The target is the ribonuclease VapC from Hyphomicrobiales: MIVLDTNVISEADKPNPNAALTQWFGRQQQQELFLCGPVVMELAYGAERYLVRSGSDRYLTTLAGLQELFRGRILDFDGRSPALTGRIRALREASGHVISVQDAMIAAICIVHGATLATRNVRDFDGLDLGLVNPFEAMA

The starting binder is a nanobody, numbered sequentially along its chain: QVQLVESGGGLVQPRGSLRLSCAASGFDVSYFTMSWYRQAPGKEREMVSTIRKYGRSTNYSDSVKGRFTISRDNAKNTVYLHMNSLKPEDTAVYYCNARLLLLQPWGQGTQVTVSS

Co-folded model of the target and the binder:
Amino acid sequence: MIVLDTNVISEADKPNPNAALTQWFGRQQQQELFLCGPVVMELAYGAERYLVRSGSDRYLTTLAGLQELFRGRILDFDGRSPALTGRIRALREASGHVISVQDAMIAAICIVHGATLATRNVRDFDGLDLGLVNPFEAMA
Amino acid sequence: QVQLVESGGGLVQPRGSLRLSCAASGFDVSYFTMSWYRQAPGKEREMVSTIRKYGRSTNYSDSVKGRFTISRDNAKNTVYLHMNSLKPEDTAVYYCNARLLLLQPWGQGTQVTVSS
């Protein structure tokens, strides 16, 4: 179970995506790839802003296709995840390693489900009890 | 589960016509770029035609331009390749492909043979 962060999705949707990311996707099994609620929320926010700014529904159309593709594989922000998010935020603030609400939500969902998070920004999640992979880095 | 199933191949006379179908399941073809590729014996797989996700924009290889037409039927979740003026060099296994982000599932292929 691998949860794709927003930056992975955005790059994968480009006409000429990062080569390391393309190779990484080629090694994955489709059924192991997941989204989560906070990632869908950020994609929707970006897509609606683009519509307001440009008049184009291009990214809303992309989002609709992604939600269809990942049907049954979008992890909700529920169960134990909300309280764990609060705990992560409080502990990070107390240690001087502030984490955004969204990143804390994503981390909590991944921890609760035993999922690995695929993200460009692995450093933002340092010290949390989850598996991390940066699919933008080439494997030596 | 994502699946692509090609059909409609067969043996055809030169200058004949054939329609290939690619039935998709597990995703909606209207939201993704769909392509036809072909592979002749001893050759590499090559792009034949593409229909893009952001409208009805289509692209063709030079070898098939003007003879082949790609289309999409969203109600049937199916992509077609209409092949006209077939030549012996069009003989190949034809594959349907979807670009689901960077996942690129393939169908099993359907054989097209143009008699010489």

Nothing here is measured in a lab: every structure and every effect on binding is a computed prediction.

Versus the running best, for now the starting design, L101A is predicted to bind worse. Leu101, in the binder's CDR3, rests against the target's Ala12 and Leu66. With alanine there, no reliable binding pose emerges, suggesting that the starting design depends on this hydrophobic contact.

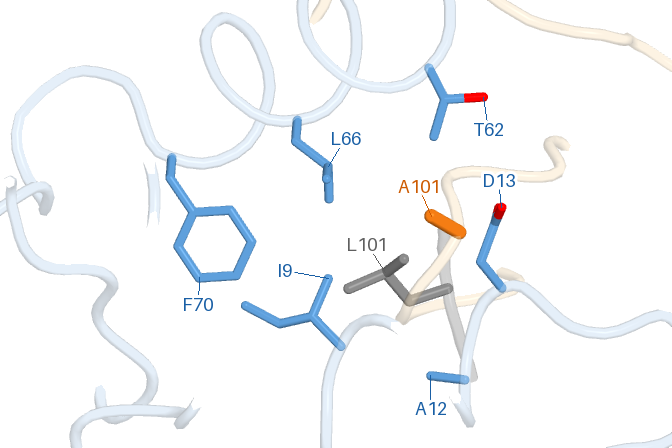
L101A, with the old side chain in gray, the new one in orange, and target residues including Ala12 and Leu66 in blue. In every panel, a dashed line is a polar contact in that particular model; the discussion ignores those that don't recur across predictions.

The L101Y variant is modelled as a worse binder than the running best. It too lacks a dependable pose. Tyrosine's rigid ring and polar tip may be a poor match for the space leucine fills between the target's Ala12 and Leu66.

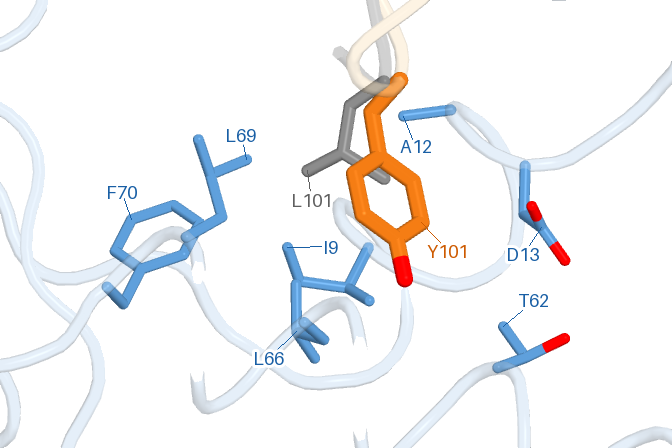
L101Y near the target's Ala12, Asp13 and Leu66.

In the prediction, L103K appears to compromise binding. Leu103, also in CDR3, lies against the target's Phe25, Gln30 and Leu33. Lysine brings a charge to this largely greasy patch, which may be why the complex becomes uncertain.

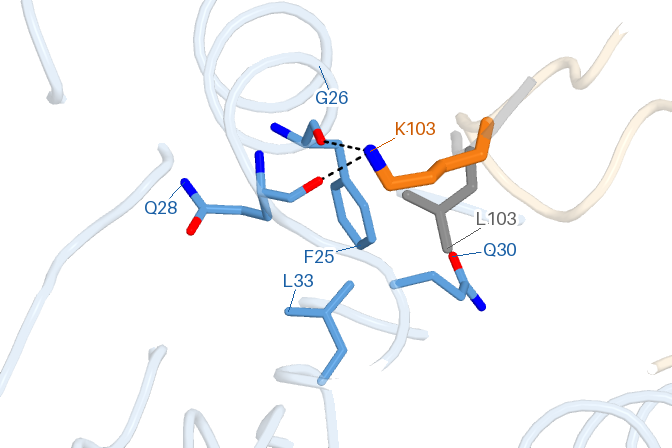
L103K beside the target's Phe25, Gln30 and Leu33.

For Y54E+L100Y+L103Q, the model expects binding to fall. In the running best, CDR2's Tyr54 leans on the target's Arg58 and hydrogen-bonds to Thr62, while CDR3's Leu100 meets the target's Leu69. The edits make all three sites, including position 103, more polar. No convincing pose results, and the blame can't be divided.

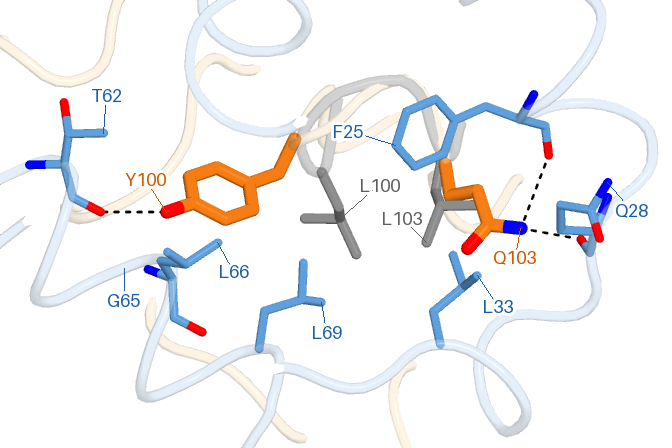
L103Q and L100Y with the target's Phe25, Leu33, Leu66 and Leu69.

The L101V variant is one to drop, with weaker predicted binding. Valine is hydrophobic but shorter than leucine, and may not bridge the target's Ala12 and Leu66. With no trustworthy pose to inspect, the starting design stays ahead.

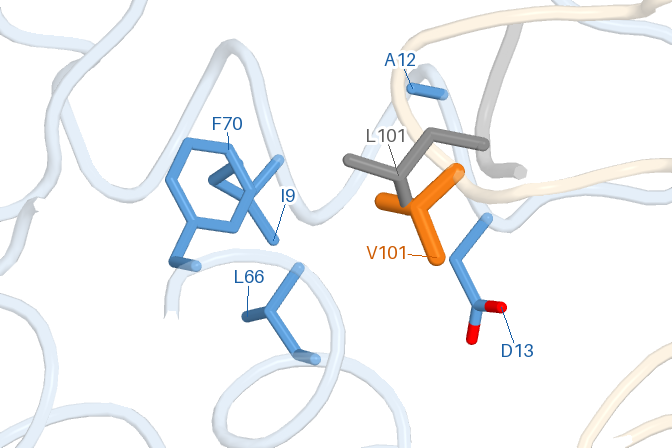
L101V near the target's Ala12 and Leu66.

The binder is changed by D28S+F32W+L101A, and the predicted result is enhanced binding. In CDR1, Asp28 only grazed the target's Glu68, a like charge, whereas Ser28 hydrogen-bonds to it, including through a backbone contact. Trp32 keeps phenylalanine's contact with the target's Leu69 but gives up Gly65. Ala101 leaves the target's Leu66, stays on Ala12 and makes a backbone hydrogen bond to Asp13.

Neighbors shift too. The binder's Leu100 picks up the target's Gly65 and Leu66, and Tyr31 trades the target's Thr61 for Glu68. The binder's Val2 loses the target's Gln30, and Tyr54 loses its hydrogen bond. L101A hurt on its own, so its effect seems to depend on context, perhaps because Leu100 now covers for it. No single edit can take the credit, and all three carry forward.

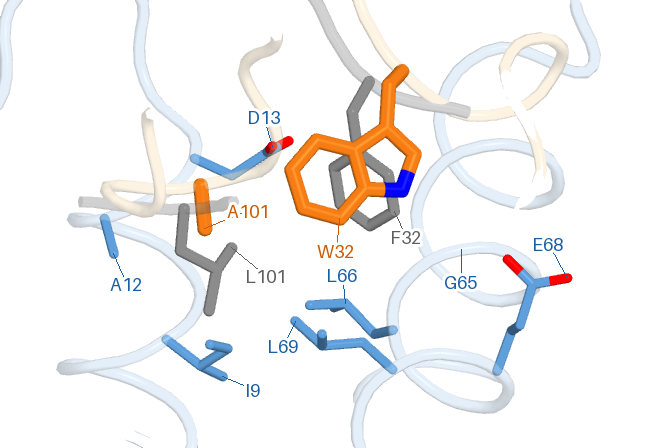
L101A and F32W with the target's Ala12, Asp13, Leu66 and Leu69.

Versus the running best, L103F is predicted to bind better. The binder's Leu103 now reaches only the target's Phe25 and Leu69. Phenylalanine keeps both and adds Gln30, Leu33 and Phe70, so the larger ring probably fills this hydrophobic patch more fully. The gain comes even though the binder's Lys53, in CDR2, loses its salt bridge to the target's Asp13. Phe103 is kept.

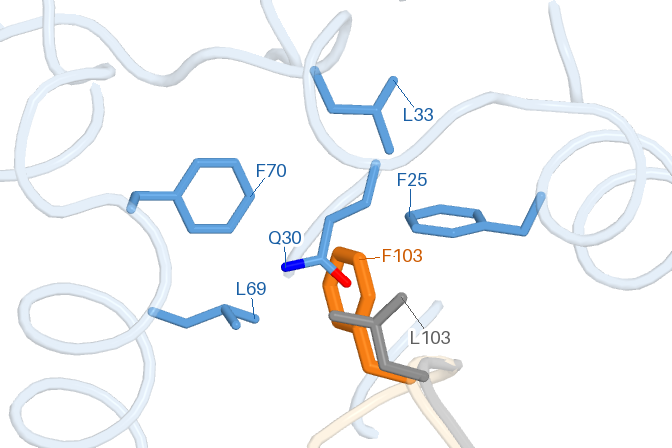
L103F among the target's Phe25, Gln30, Leu33, Leu69 and Phe70.

The Y31G+L100I+A101V variant is modelled as a far worse binder than the running best. Glycine removes the ring that the binder's Tyr31 lays across the target's Ala64, Gly65 and Glu68. Isoleucine and valine both branch close to the backbone, which could disturb Leu100's fit on the target's Thr62, Gly65 and Leu66, and Ala101's on Ala12 and Asp13. Without a credible pose, these possibilities can't be separated.

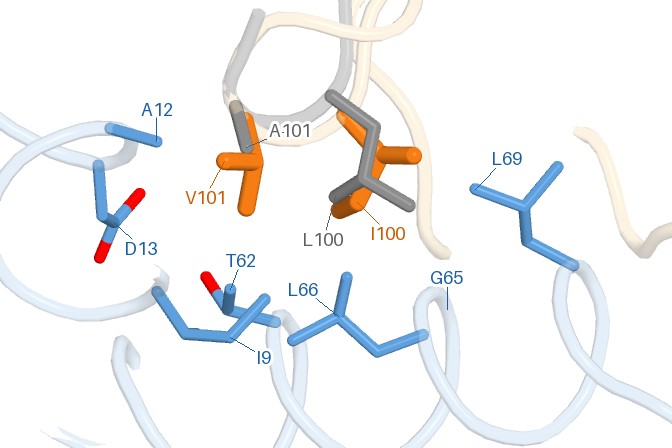
L100I and A101V near the target's Ala12, Asp13, Thr62, Gly65 and Leu66.

In the prediction, L102G appears to boost binding. CDR3's Leu102 contacts the target's Ala12, Pro17, Leu21, Thr22 and Phe25, and shares a backbone hydrogen bond with Ala12. Glycine merely brushes Ala12 and Phe25, so the local contacts don't explain the gain. The binder's Lys53 does regain its salt bridge with the target's Asp13, and a more flexible loop may let the rest of the binder settle better. Gly102 joins the running best.

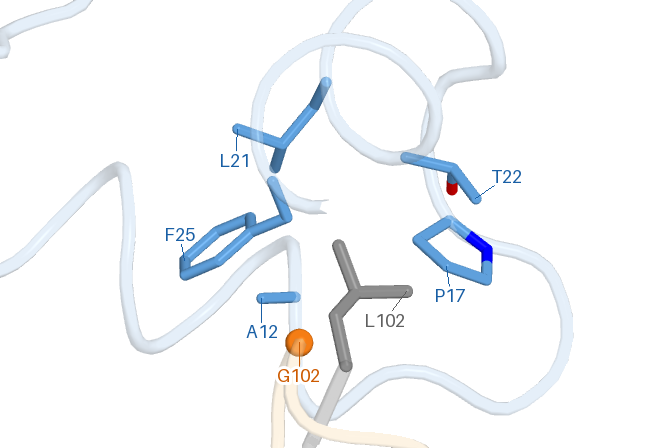
L102G beside the target's Ala12, Pro17, Leu21, Thr22 and Phe25.

For F27Y, the model expects binding to fall. This CDR1 position makes only glancing contact with the target's Glu68, with or without the added hydroxyl. The contacts offer no explanation, and Phe27 stays.

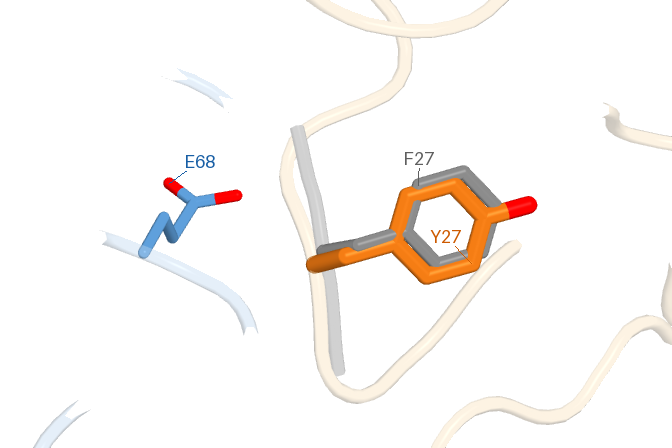
F27Y near the target's Glu68.

The R52E variant brings no real gain or loss in predicted binding. Neither arginine nor glutamate at this CDR2 position touches the target consistently, which probably explains why reversing the charge matters so little. The running best keeps Arg52.

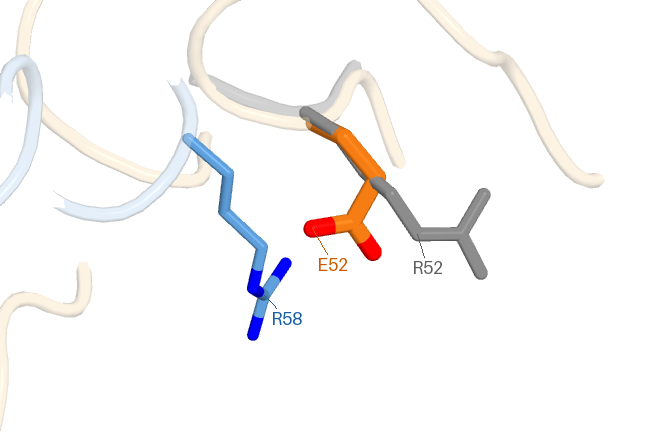
R52E with the target's Arg58.

The binder is changed by S28A+L100I+G102K, and the predicted result is severely impaired binding. Alanine lacks the hydroxyl that Ser28 offers the target's Glu68. Isoleucine reshapes the side chain resting on the target's Leu66, and lysine adds bulk and charge near Ala12 and Phe25. Any of these could contribute, and the model can't place the binder with certainty.

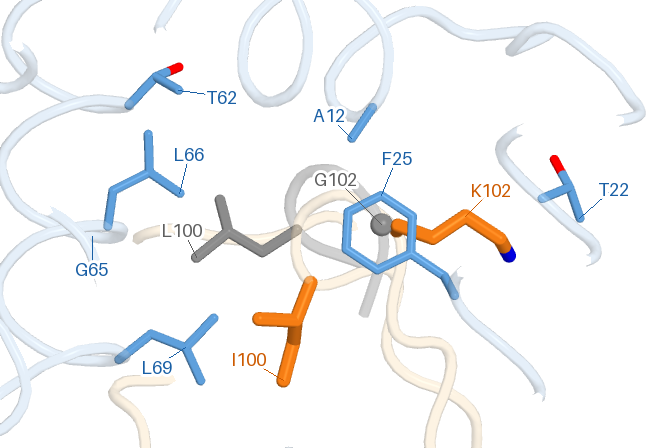
G102K and L100I with the target's Ala12, Phe25, Thr62 and Leu66.

Versus the running best, R99P+L100I+G102S is predicted to bind far worse. CDR3's Arg99 hydrogen-bonds to the backbone of the target's Lys14 and Pro15, while proline can't donate such bonds and only skims Ala12. Ile100 sits on the target's Leu69 instead of Thr62, Gly65 and Leu66, and Ser102 lightly touches Phe25 and Gly26.

Elsewhere, the binder's Trp32 moves from the target's Leu69 to Gly65, Ala101 loses the target's Asp13, and Val2 returns to the target's Gln30. The binder seems to slide back toward its starting arrangement, though no one edit can be held responsible.

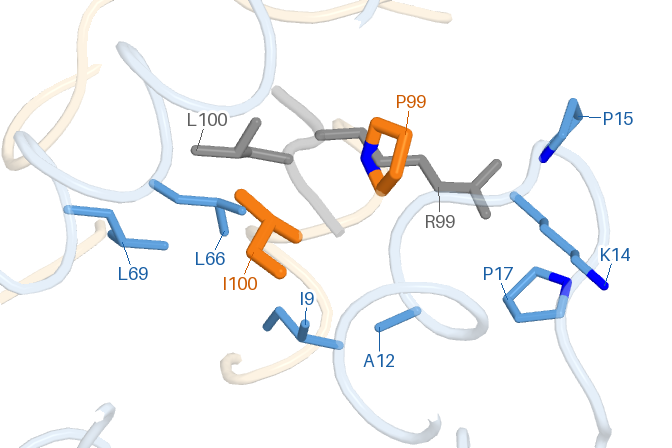
L100I and R99P near the target's Ala12, Lys14, Pro15, Leu66 and Leu69.

The S28D+K53R+G102E variant is modelled as a far worse binder than the running best. Asp28 gives up the hydrogen bonds to the target's Glu68 and brings back a like charge, and the binder's Tyr31 also loses Glu68. Arg53 preserves lysine's salt bridge to the target's Asp13 and hydrogen bond to Thr62, but not its contact with Thr61.

Glu102 meets the target's Ala12, Pro17, Thr22 and Phe25 and hydrogen-bonds to Thr22, at the price of putting a charge on a mostly nonpolar surface. Either new acid could be costly, but neither is tested alone.

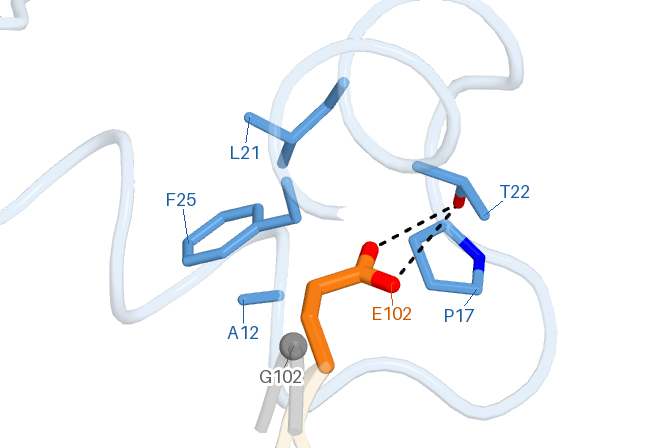
G102E beside the target's Ala12, Pro17, Thr22 and Phe25.

In the prediction, R99K appears to be neutral. Lysine stays loosely near the target's Lys14, Pro15 and Pro17 without arginine's hydrogen bonds to the backbone. Those bonds therefore seem dispensable, at least when a long, positive side chain remains. Arg99 is retained.

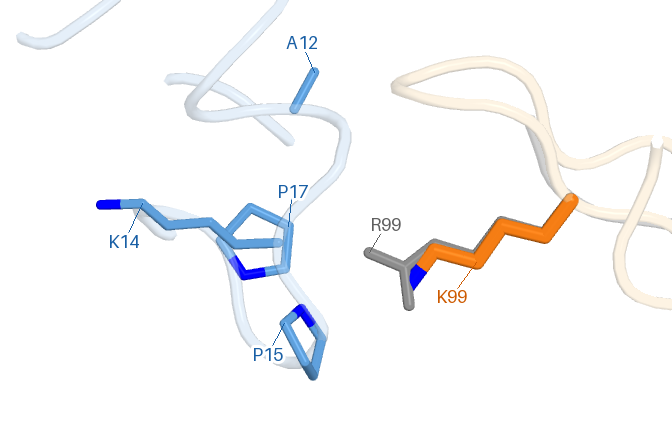
R99K near the target's Lys14, Pro15 and Pro17.

For F27K+S28Y+L100Y, the model expects binding to fall sharply. Lysine replaces a CDR1 ring, while bulky tyrosines replace the small serine at the target's Glu68 and the leucine on its Thr62, Gly65 and Leu66. Crowding is plausible, but there is no firm pose to confirm it.

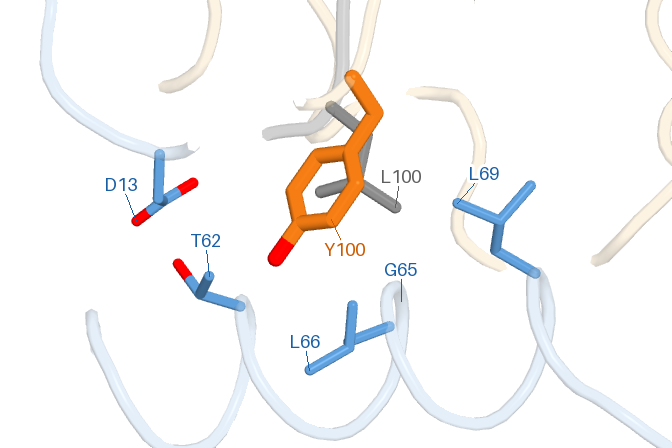
L100Y with the target's Thr62, Gly65, Leu66 and Leu69.

The best design overall carries D28S+F32W+L101A+L102G+L103F. It has a confidently modelled interface and is predicted to bind far better than the start: QVQLVESGGGLVQPRGSLRLSCAASGFSVSYWTMSWYRQAPGKEREMVSTIRKYGRSTNYSDSVKGRFTISRDNAKNTVYLHMNSLKPEDTAVYYCNARLAGFQPWGQGTQVTVSS

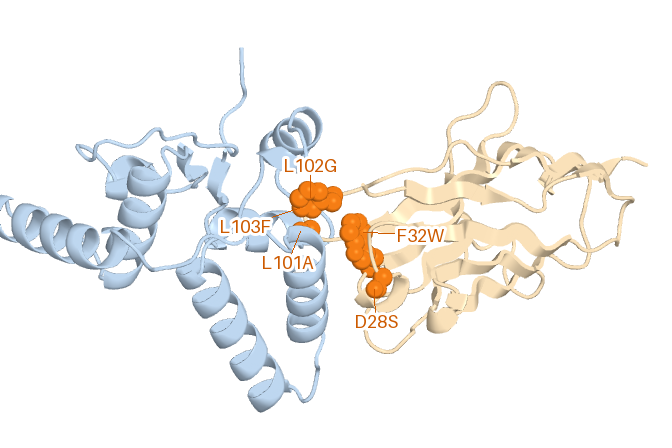
The final complex, with the target in pale blue, the binder in pale orange and the side chains that differ from the start as orange spheres.

For this target, the predictions favor hydrophobic coverage with polar contacts around it. The clearest single gains are phenylalanine at binder position 103, against the target's Phe25, Leu33, Leu69 and Phe70, and glycine at 102, despite its sparse contacts. The binder's Leu100, Tyr31 and Trp32 cover the target's helix from Thr62 to Leu69. Alanine at 101 fits against the target's Ala12 and Asp13, but is favored only alongside Ser28 and Trp32.

The polar contacts come from a small hydrogen-bonding serine at binder position 28, facing the target's Glu68, and a positive lysine at 53, facing its Asp13. The binder's Tyr54 rests on the target's Arg58. Position 99 accepts arginine or lysine, and 52 tolerates a charge reversal.

The predictions disfavor lysine at 103, tyrosine at 27, and tyrosine or valine at 101. Replacing Leu100, Ser28 or Gly102 also looks risky, although that evidence comes only from combined edits.